# Reading the interface of a minibinder for a DNA repair methyltransferase

The target is a bacterial methylated-DNA--protein-cysteine methyltransferase.

Target sequence: MKMTALYQSPLGPLYFIEEDERLVEVGFGERAETSTTPLLREAMRQMDAYFNDTLTRFDLPLHPRGTEFQLKVWEALQTIPYGQTRSYQDIARIVGNVKAVRAVGGANNKNPISIIIPCHRVIGKNGKLIGYGGGLEKKAWLLAFEKRTPS

Starting minibinder sequence: MSKIERELVALIEAKVDRAEKSGDEEIIRRMFRFASADIYALASFEGKEVGLKALDRLIKEGEYPESYRRLRKGFLERNPERFPAALAAEQ

This is the structural model for those sequences.
Amino acid sequence: MKMTALYQSPLGPLYFIEEDERLVEVGFGERAETSTTPLLREAMRQMDAYFNDTLTRFDLPLHPRGTEFQLKVWEALQTIPYGQTRSYQDIARIVGNVKAVRAVGGANNKNPISIIIPCHRVIGKNGKLIGYGGGLEKKAWLLAFEKRTPS
Amino acid sequence: MSKIERELVALIEAKVDRAEKSGDEEIIRRMFRFASADIYALASFEGKEVGLKALDRLIKEGEYPESYRRLRKGFLERNPERFPAALAAEQ
């Protein structure tokens, strides 16, 4: 059974989808809400803490669905600390295939759990913003937001 | 003016207006922090000069010129070497 909640963020509404007590999707936009759950309440609390500068690392049970390669990429993304970035080449090296840079970009853009799996923290080697599932303006916003938080 | 610029400028104005009308220091701090991120997003997408021109218009024509001067100062002091060129030039 899918359970759905909305969070009103500085980037507009975010929807959260839970299946079987794991978070499977976070995206930009609206969805019809259901009854809340303990997981959705905690996910909302952590997202609120993230935007209120009291949380820099999410701790939630995630279950993104994808190919074996996509799962490896999304796991590697979760190693990028708040306020830092990595290149697509860095991620390709972490997942064990330095020639898979384009495939890493594709997997990065198909990230089903926005912000919590921090695909916004992957940029081109020259600092160029190449792609983001919610639009490049949101990627730029999240990077600026994380960089402006005092350490 | 592009649609993206209009949308981001509107977000900046709304956040500054909320900060100016608030008596809560935490709300004020967060709204300026969020507005700063909007400016960075605008510069990253449309270019640094578009961001600066938008801020200059807000200073000249906006309701809260001192707040927009604060944002402009912060924007210039913050990572100027990290602002990408206009997206068309970068792609």

Every structure here is modeled, and every verdict on binding is a prediction drawn from those models rather than a measurement.

## Candidate 1: Positions 30 and 82

The starting sequence, our first working design, takes two replacements: R to M at position 30, in helix 2, and R to K at position 82, in a loop. Neither arginine has contacts to report, because the starting binder cannot be placed reliably on the target.

Following these replacements, the target is predicted to be bound worse than by the working design. The placement stays uncertain, so no contacts explain the decline, and both arginines stay.

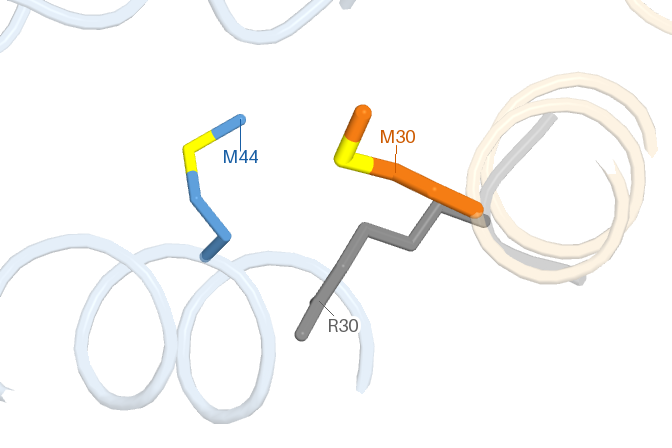
R to M at position 30 near target M44, with the old binder laid onto the new pose, the old side chain gray, the new one orange and the target blue. In every panel, a dashed line is a polar contact in that particular model; only those that persist from model to model count as bonds in the text.

## Candidate 2: Positions 15 and 41

Next come K to R at position 15, in helix 1, and A to V at position 41, in helix 2. Again, the old residues have no dependable contacts.

When this pair is introduced into the working design, predicted binding is greatly improved. A defined pose appears, with binder R15 hydrogen bonding to the backbone of target P10, and binder V41 resting against E137, A140 and W141 on a target helix. Arginine's reach and valine's larger nonpolar surface may both help, though their contributions cannot be separated. Both are carried forward.

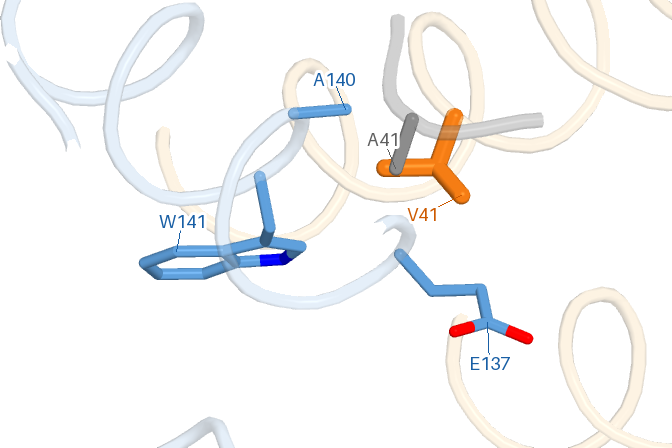
A to V at position 41, with target E137, A140 and W141.

## Candidate 3: Position 44

The replacement is S to Y at position 44, in helix 2, where serine has no lasting contact with the target.

The models suggest that tyrosine probably leaves the binder holding the target far more tightly. Y44 lies against L129 in a target loop and hydrogen bonds to its backbone, so the long aromatic side chain seems to span a gap that serine cannot.

The pose also shifts. Binder I4 meets target E137, binder R33 meets target R148, and binder R30 forms a salt bridge with target D48, while binder R78 loses its hydrogen bond to the backbone of target K147. Y44 joins the working design.

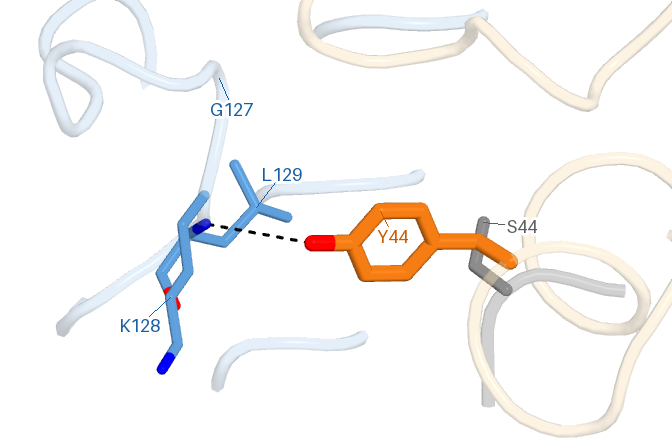
S to Y at position 44, with target G127, K128 and L129.

## Candidate 4: Position 88

In helix 5, A to Q at position 88 replaces an alanine that only grazes target T85 and I123.

Predicted affinity after this replacement stands about level with that of the working design. Glutamine finds no consistent partner, which suggests that this position contributes little to the interface. Alanine stays.

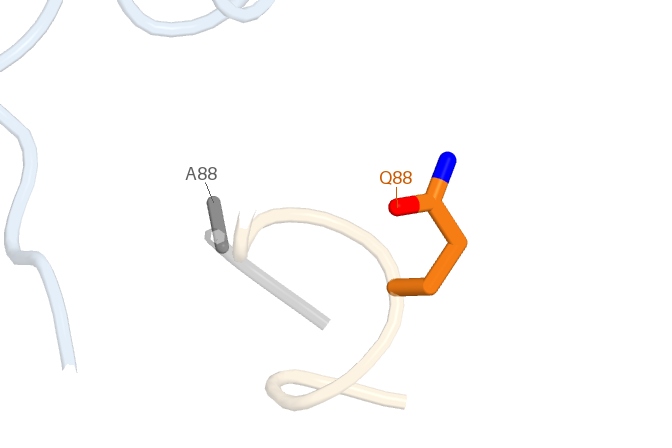
A to Q at position 88, with the old binder laid onto the new pose and no target residue near enough to draw.

## Candidate 5: Position 34

This candidate makes F to W at position 34, in helix 2. The phenylalanine nestles among target P10, F51, W141 and F145.

The likely effect is that modeled binding gets neither appreciably stronger nor weaker. W34 keeps those neighbors and adds a hydrogen bond to the backbone of target F51, but the pose shifts and binder R30 loses its salt bridge with target D48. The pocket appears to accept either aromatic side chain, with gain and loss perhaps canceling. The working design keeps F34.

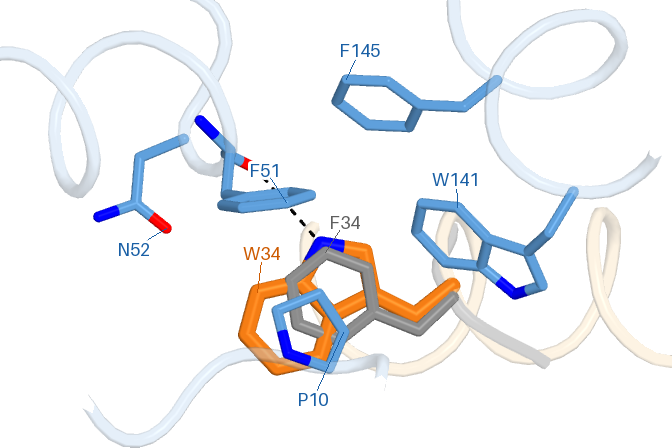
F to W at position 34, with target P10, F51, N52, W141 and F145.

## Candidate 6: Position 40

Also in helix 2, Y to D at position 40 replaces a tyrosine that just brushes target A144.

Following this replacement, the target is expected to be bound better than by the working design. Aspartate also only skims A144, so direct contact does not explain the gain. The pose shifts, however: binder R33 and R78 leave target R148, and R78 settles against target P150. Separating the positive charges of R78 and R148 may relieve some repulsion. D40 is carried forward.

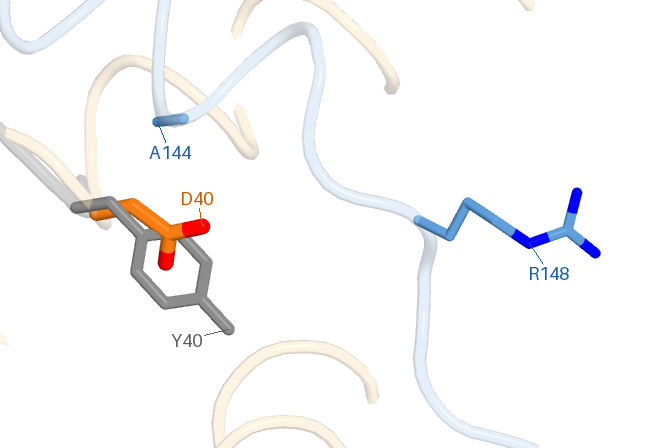
Y to D at position 40, with target A144 and R148.

## Candidate 7: Positions 34 and 44

Here F to A at position 34 accompanies Y to N at position 44. Binder F34 occupies the target's aromatic pocket, while Y44 holds target L129.

When both are introduced into the working design, computed binding is greatly weakened, and the binder no longer has a reliable pose. The smaller side chains presumably cannot fill the pocket or reach the loop, though the blame cannot be divided between them. Neither is kept.

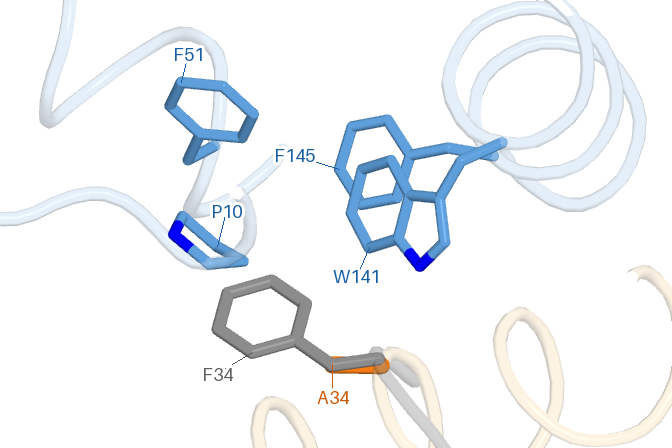
F to A at position 34, with target P10, F51, W141 and F145.

## Candidate 8: Position 33

The replacement is R to V at position 33, in helix 2. The arginine lies against target D53 and F145, forms a salt bridge with D53, and hydrogen bonds to target Y82 and the F145 backbone.

As modeled, valine probably leaves the binder gripping the target less tightly. V33 retains only the packing against F145. Elsewhere, binder S36 meets target R148, and binder R78 leaves target P150 to sit near R148 again. A short nonpolar side chain cannot supply arginine's polar bonds, which plausibly explains the decline. R33 stays.

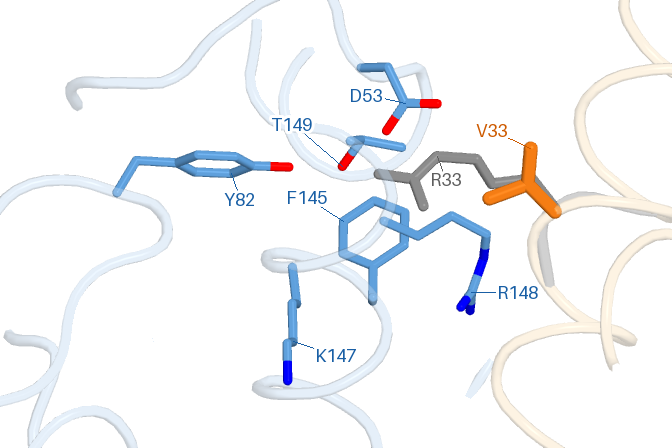
R to V at position 33, with target residues including D53, Y82, F145 and R148.

## Candidate 9: Position 44

Y to E at position 44 replaces the tyrosine that rests on target L129 and bonds to its backbone.

Predicted affinity after this replacement stands far below that of the working design. Glutamate makes no stable contact. Binder R33 also loses its bond to target Y82, and binder R78 trades target P150 for the like-charged R148. A flexible acid seems a poor substitute for an aromatic ring beside leucine, and Y44 remains.

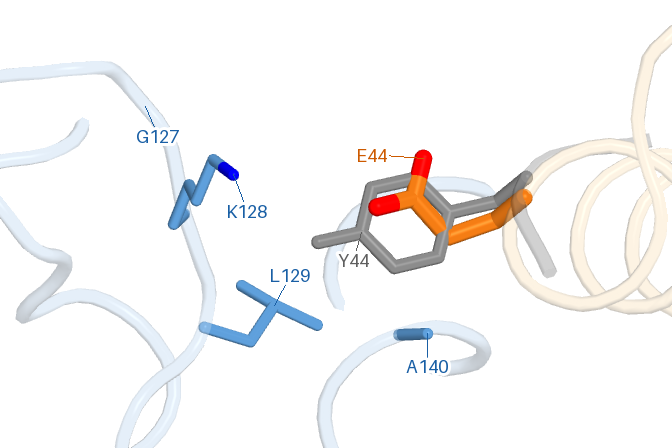
Y to E at position 44, with target G127, K128, L129 and A140.

## Candidate 10: Positions 37 and 41

Helix 2 takes A to T at position 37 and V to I at position 41. The alanine sits against target W141 and F145, and the valine against target A140 and W141.

The likely effect is that computed binding gets much weaker. Both new residues keep their neighbors and also reach target A144. Binder Y44 now touches target A140 but loses its hydrogen bond to target L129, and binder R33 loses its bond to target Y82. Extra bulk at either position may nudge the helix out of alignment. The pair is dropped.

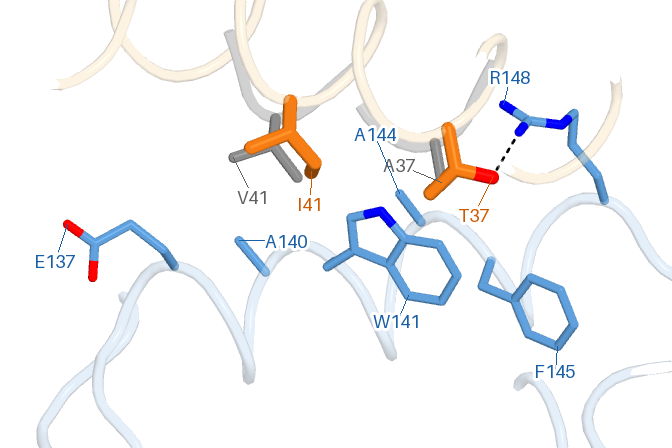
A to T at position 37 and V to I at position 41, with target residues including A140, W141, A144 and F145.

## Candidate 11: Positions 15 and 45

This candidate combines R to T at position 15 with F to R at position 45, in helix 2. Binder R15 touches target P10 and bonds to its backbone, while F45 covers target L136, E137 and A140.

Following these replacements, the target is predicted to be bound far worse than by the working design. No trustworthy pose emerges. Threonine may be too short to reach P10, and arginine may be ill suited to a largely nonpolar patch, but either could dominate. Neither is kept.

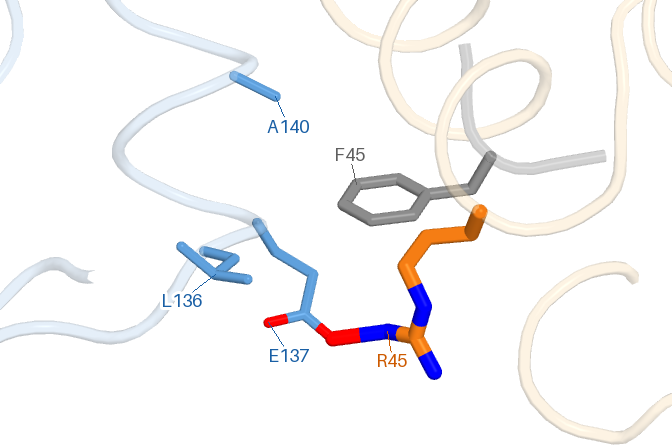
F to R at position 45, with target L136, E137 and A140.

## Candidate 12: Positions 15 and 38

Now R to G at position 15 comes with D to H at position 38, in helix 2. The arginine engages target P10, and the aspartate hydrogen bonds to target W141.

When these are introduced into the working design, predicted binding is sharply weakened. Glycine has no lasting contact, whereas histidine keeps a hydrogen bond to W141 and also leans against it. Binder I4 and E7 both leave target E137. Glycine might loosen helix 1 as well as giving up P10, though histidine's size or the lost charge could also matter. R15 and D38 stay.

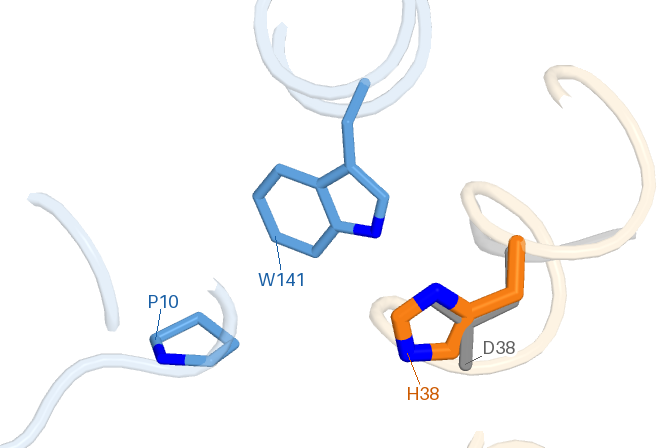
D to H at position 38, with target P10 and W141.

## Candidate 13: Positions 44 and 45

The replacements are Y to V at position 44 and F to I at position 45. The tyrosine contacts target L129, and the phenylalanine contacts target L136, E137 and A140.

In the prediction, this pair probably leaves the binder attached far less tightly. It adopts a different pose, with both new residues against target A144. Being hydrophobic is apparently not enough here, perhaps because these branched side chains lack the rings' reach and shape. The working design keeps both rings.

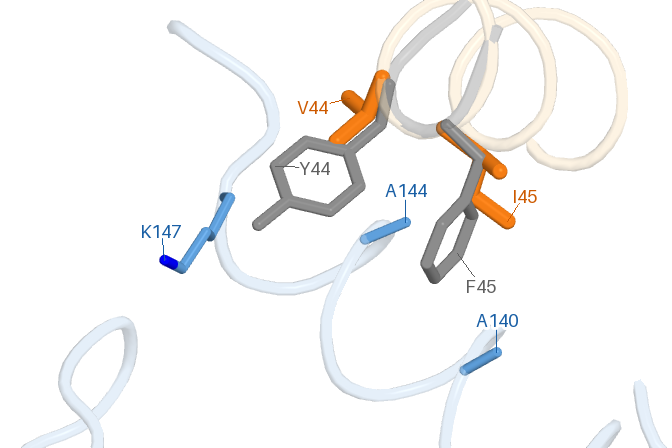
Y to V at position 44 and F to I at position 45, with the old binder laid onto the new pose beside target A140, A144 and K147.

## Candidate 14: Positions 29 and 44

Here R to H at position 29, in helix 2, joins Y to V at position 44. The arginine hydrogen bonds to the side chain and backbone of target N52 and forms a salt bridge with target D53. The tyrosine holds target L129.

Expected affinity after these replacements stands below that of the working design. H29 manages only a hydrogen bond to D53, and V44 has no steady partner. The binder also loses R15's packing on target P10, R33's bond to target Y82 and R78's contact with target P150. Shorter reach at either position could be responsible, and neither replacement is kept.

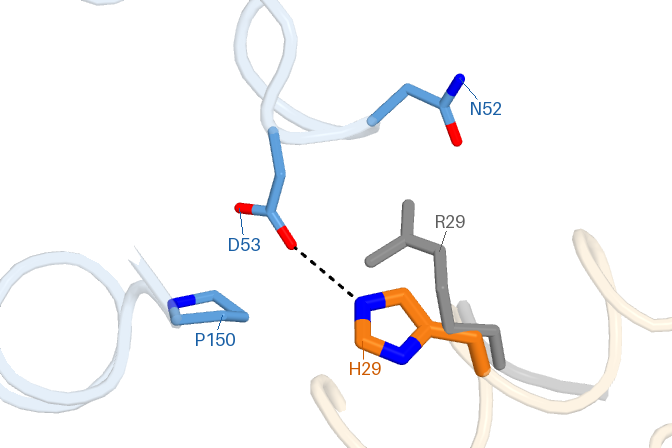
R to H at position 29, with target N52, D53 and P150.

## Candidate 15: Position 45

F to V at position 45 replaces the ring that lies across target L136, E137 and A140.

The likely effect is that predicted binding gets far weaker. Valine makes no persistent contact, binder R15 stops packing against target P10, and binder F34 parts from target F51. As the only replacement, it suggests that a large side chain here helps seat the wider interface. F45 stays.

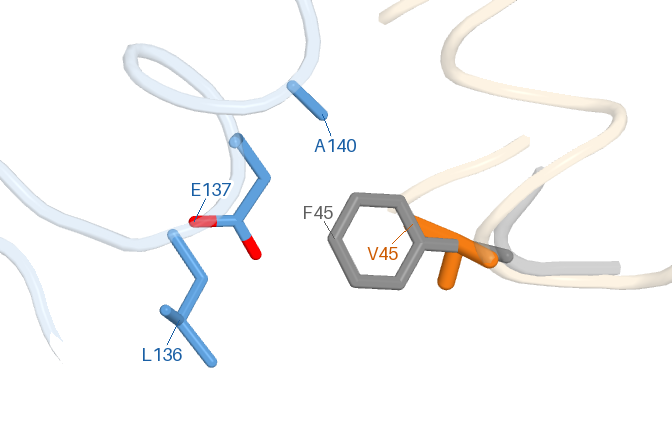
F to V at position 45, with target L136, E137 and A140.

## Candidate 16: Position 37

A to M at position 37 replaces the alanine facing target W141 and F145.

Following this replacement, the target is predicted to be bound much worse than by the working design. Methionine keeps both neighbors and extends to target A144 and R148. Binder R30 gains a hydrogen bond to target N52 as R29 loses its bonds there, and binder V41 meets target E137 as I4 leaves it. As with threonine in candidate 10, a larger residue touches more but may keep the helices from fitting closely. A37 stays.

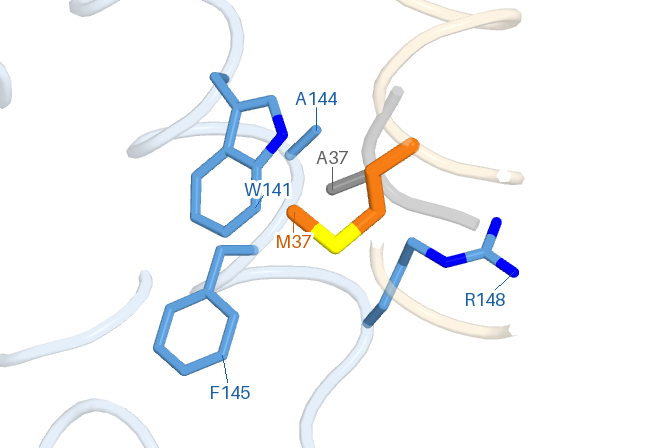
A to M at position 37, with target W141, A144, F145 and R148.

## What this target wants from a binder

The best design overall is candidate 6, predicted to bind far better than the start. It carries K to R at position 15, Y to D at position 40, A to V at position 41 and S to Y at position 44.

Final sequence: MSKIERELVALIEARVDRAEKSGDEEIIRRMFRFASADIDVLAYFEGKEVGLKALDRLIKEGEYPESYRRLRKGFLERNPERFPAALAAEQ

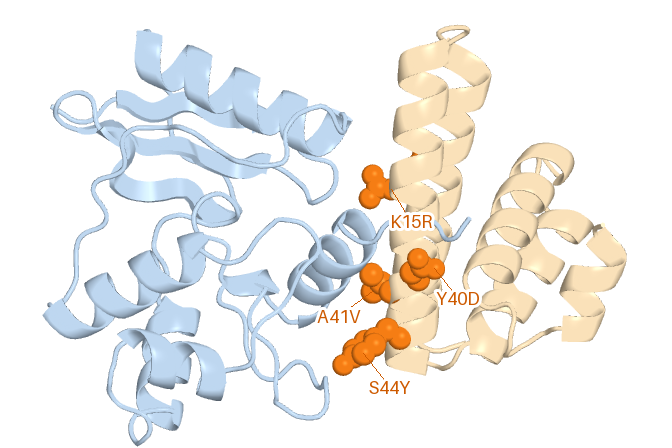
The whole final complex, with the target pale blue, the binder pale orange and side chains that differ from the start as orange spheres.

The predictions favor a binder whose helix 2 fits closely against the target helix bearing W141 and F145. Aromatic residues appear to anchor it: phenylalanine or tryptophan at position 34 for the pocket, tyrosine at 44 for target L129, and phenylalanine at 45 for the patch around target L136. Between them, the models prefer compact A37 and V41, with D38 bonding to target W141.

Around this core, they favor long, positively charged side chains. Binder R29, R30 and R33 engage target D48, N52 and D53, while binder R15 reaches the backbone of target P10. Of these, only R33 is tested alone. Aspartate is preferred to tyrosine at position 40, possibly through its effect on the pose, and position 88 seems to matter little.

The predictions argue against short or charged substitutes for the aromatic anchors, against shortening the interface arginines, and against adding bulk at position 37, alone or together with 41, even when that bulk creates new contacts.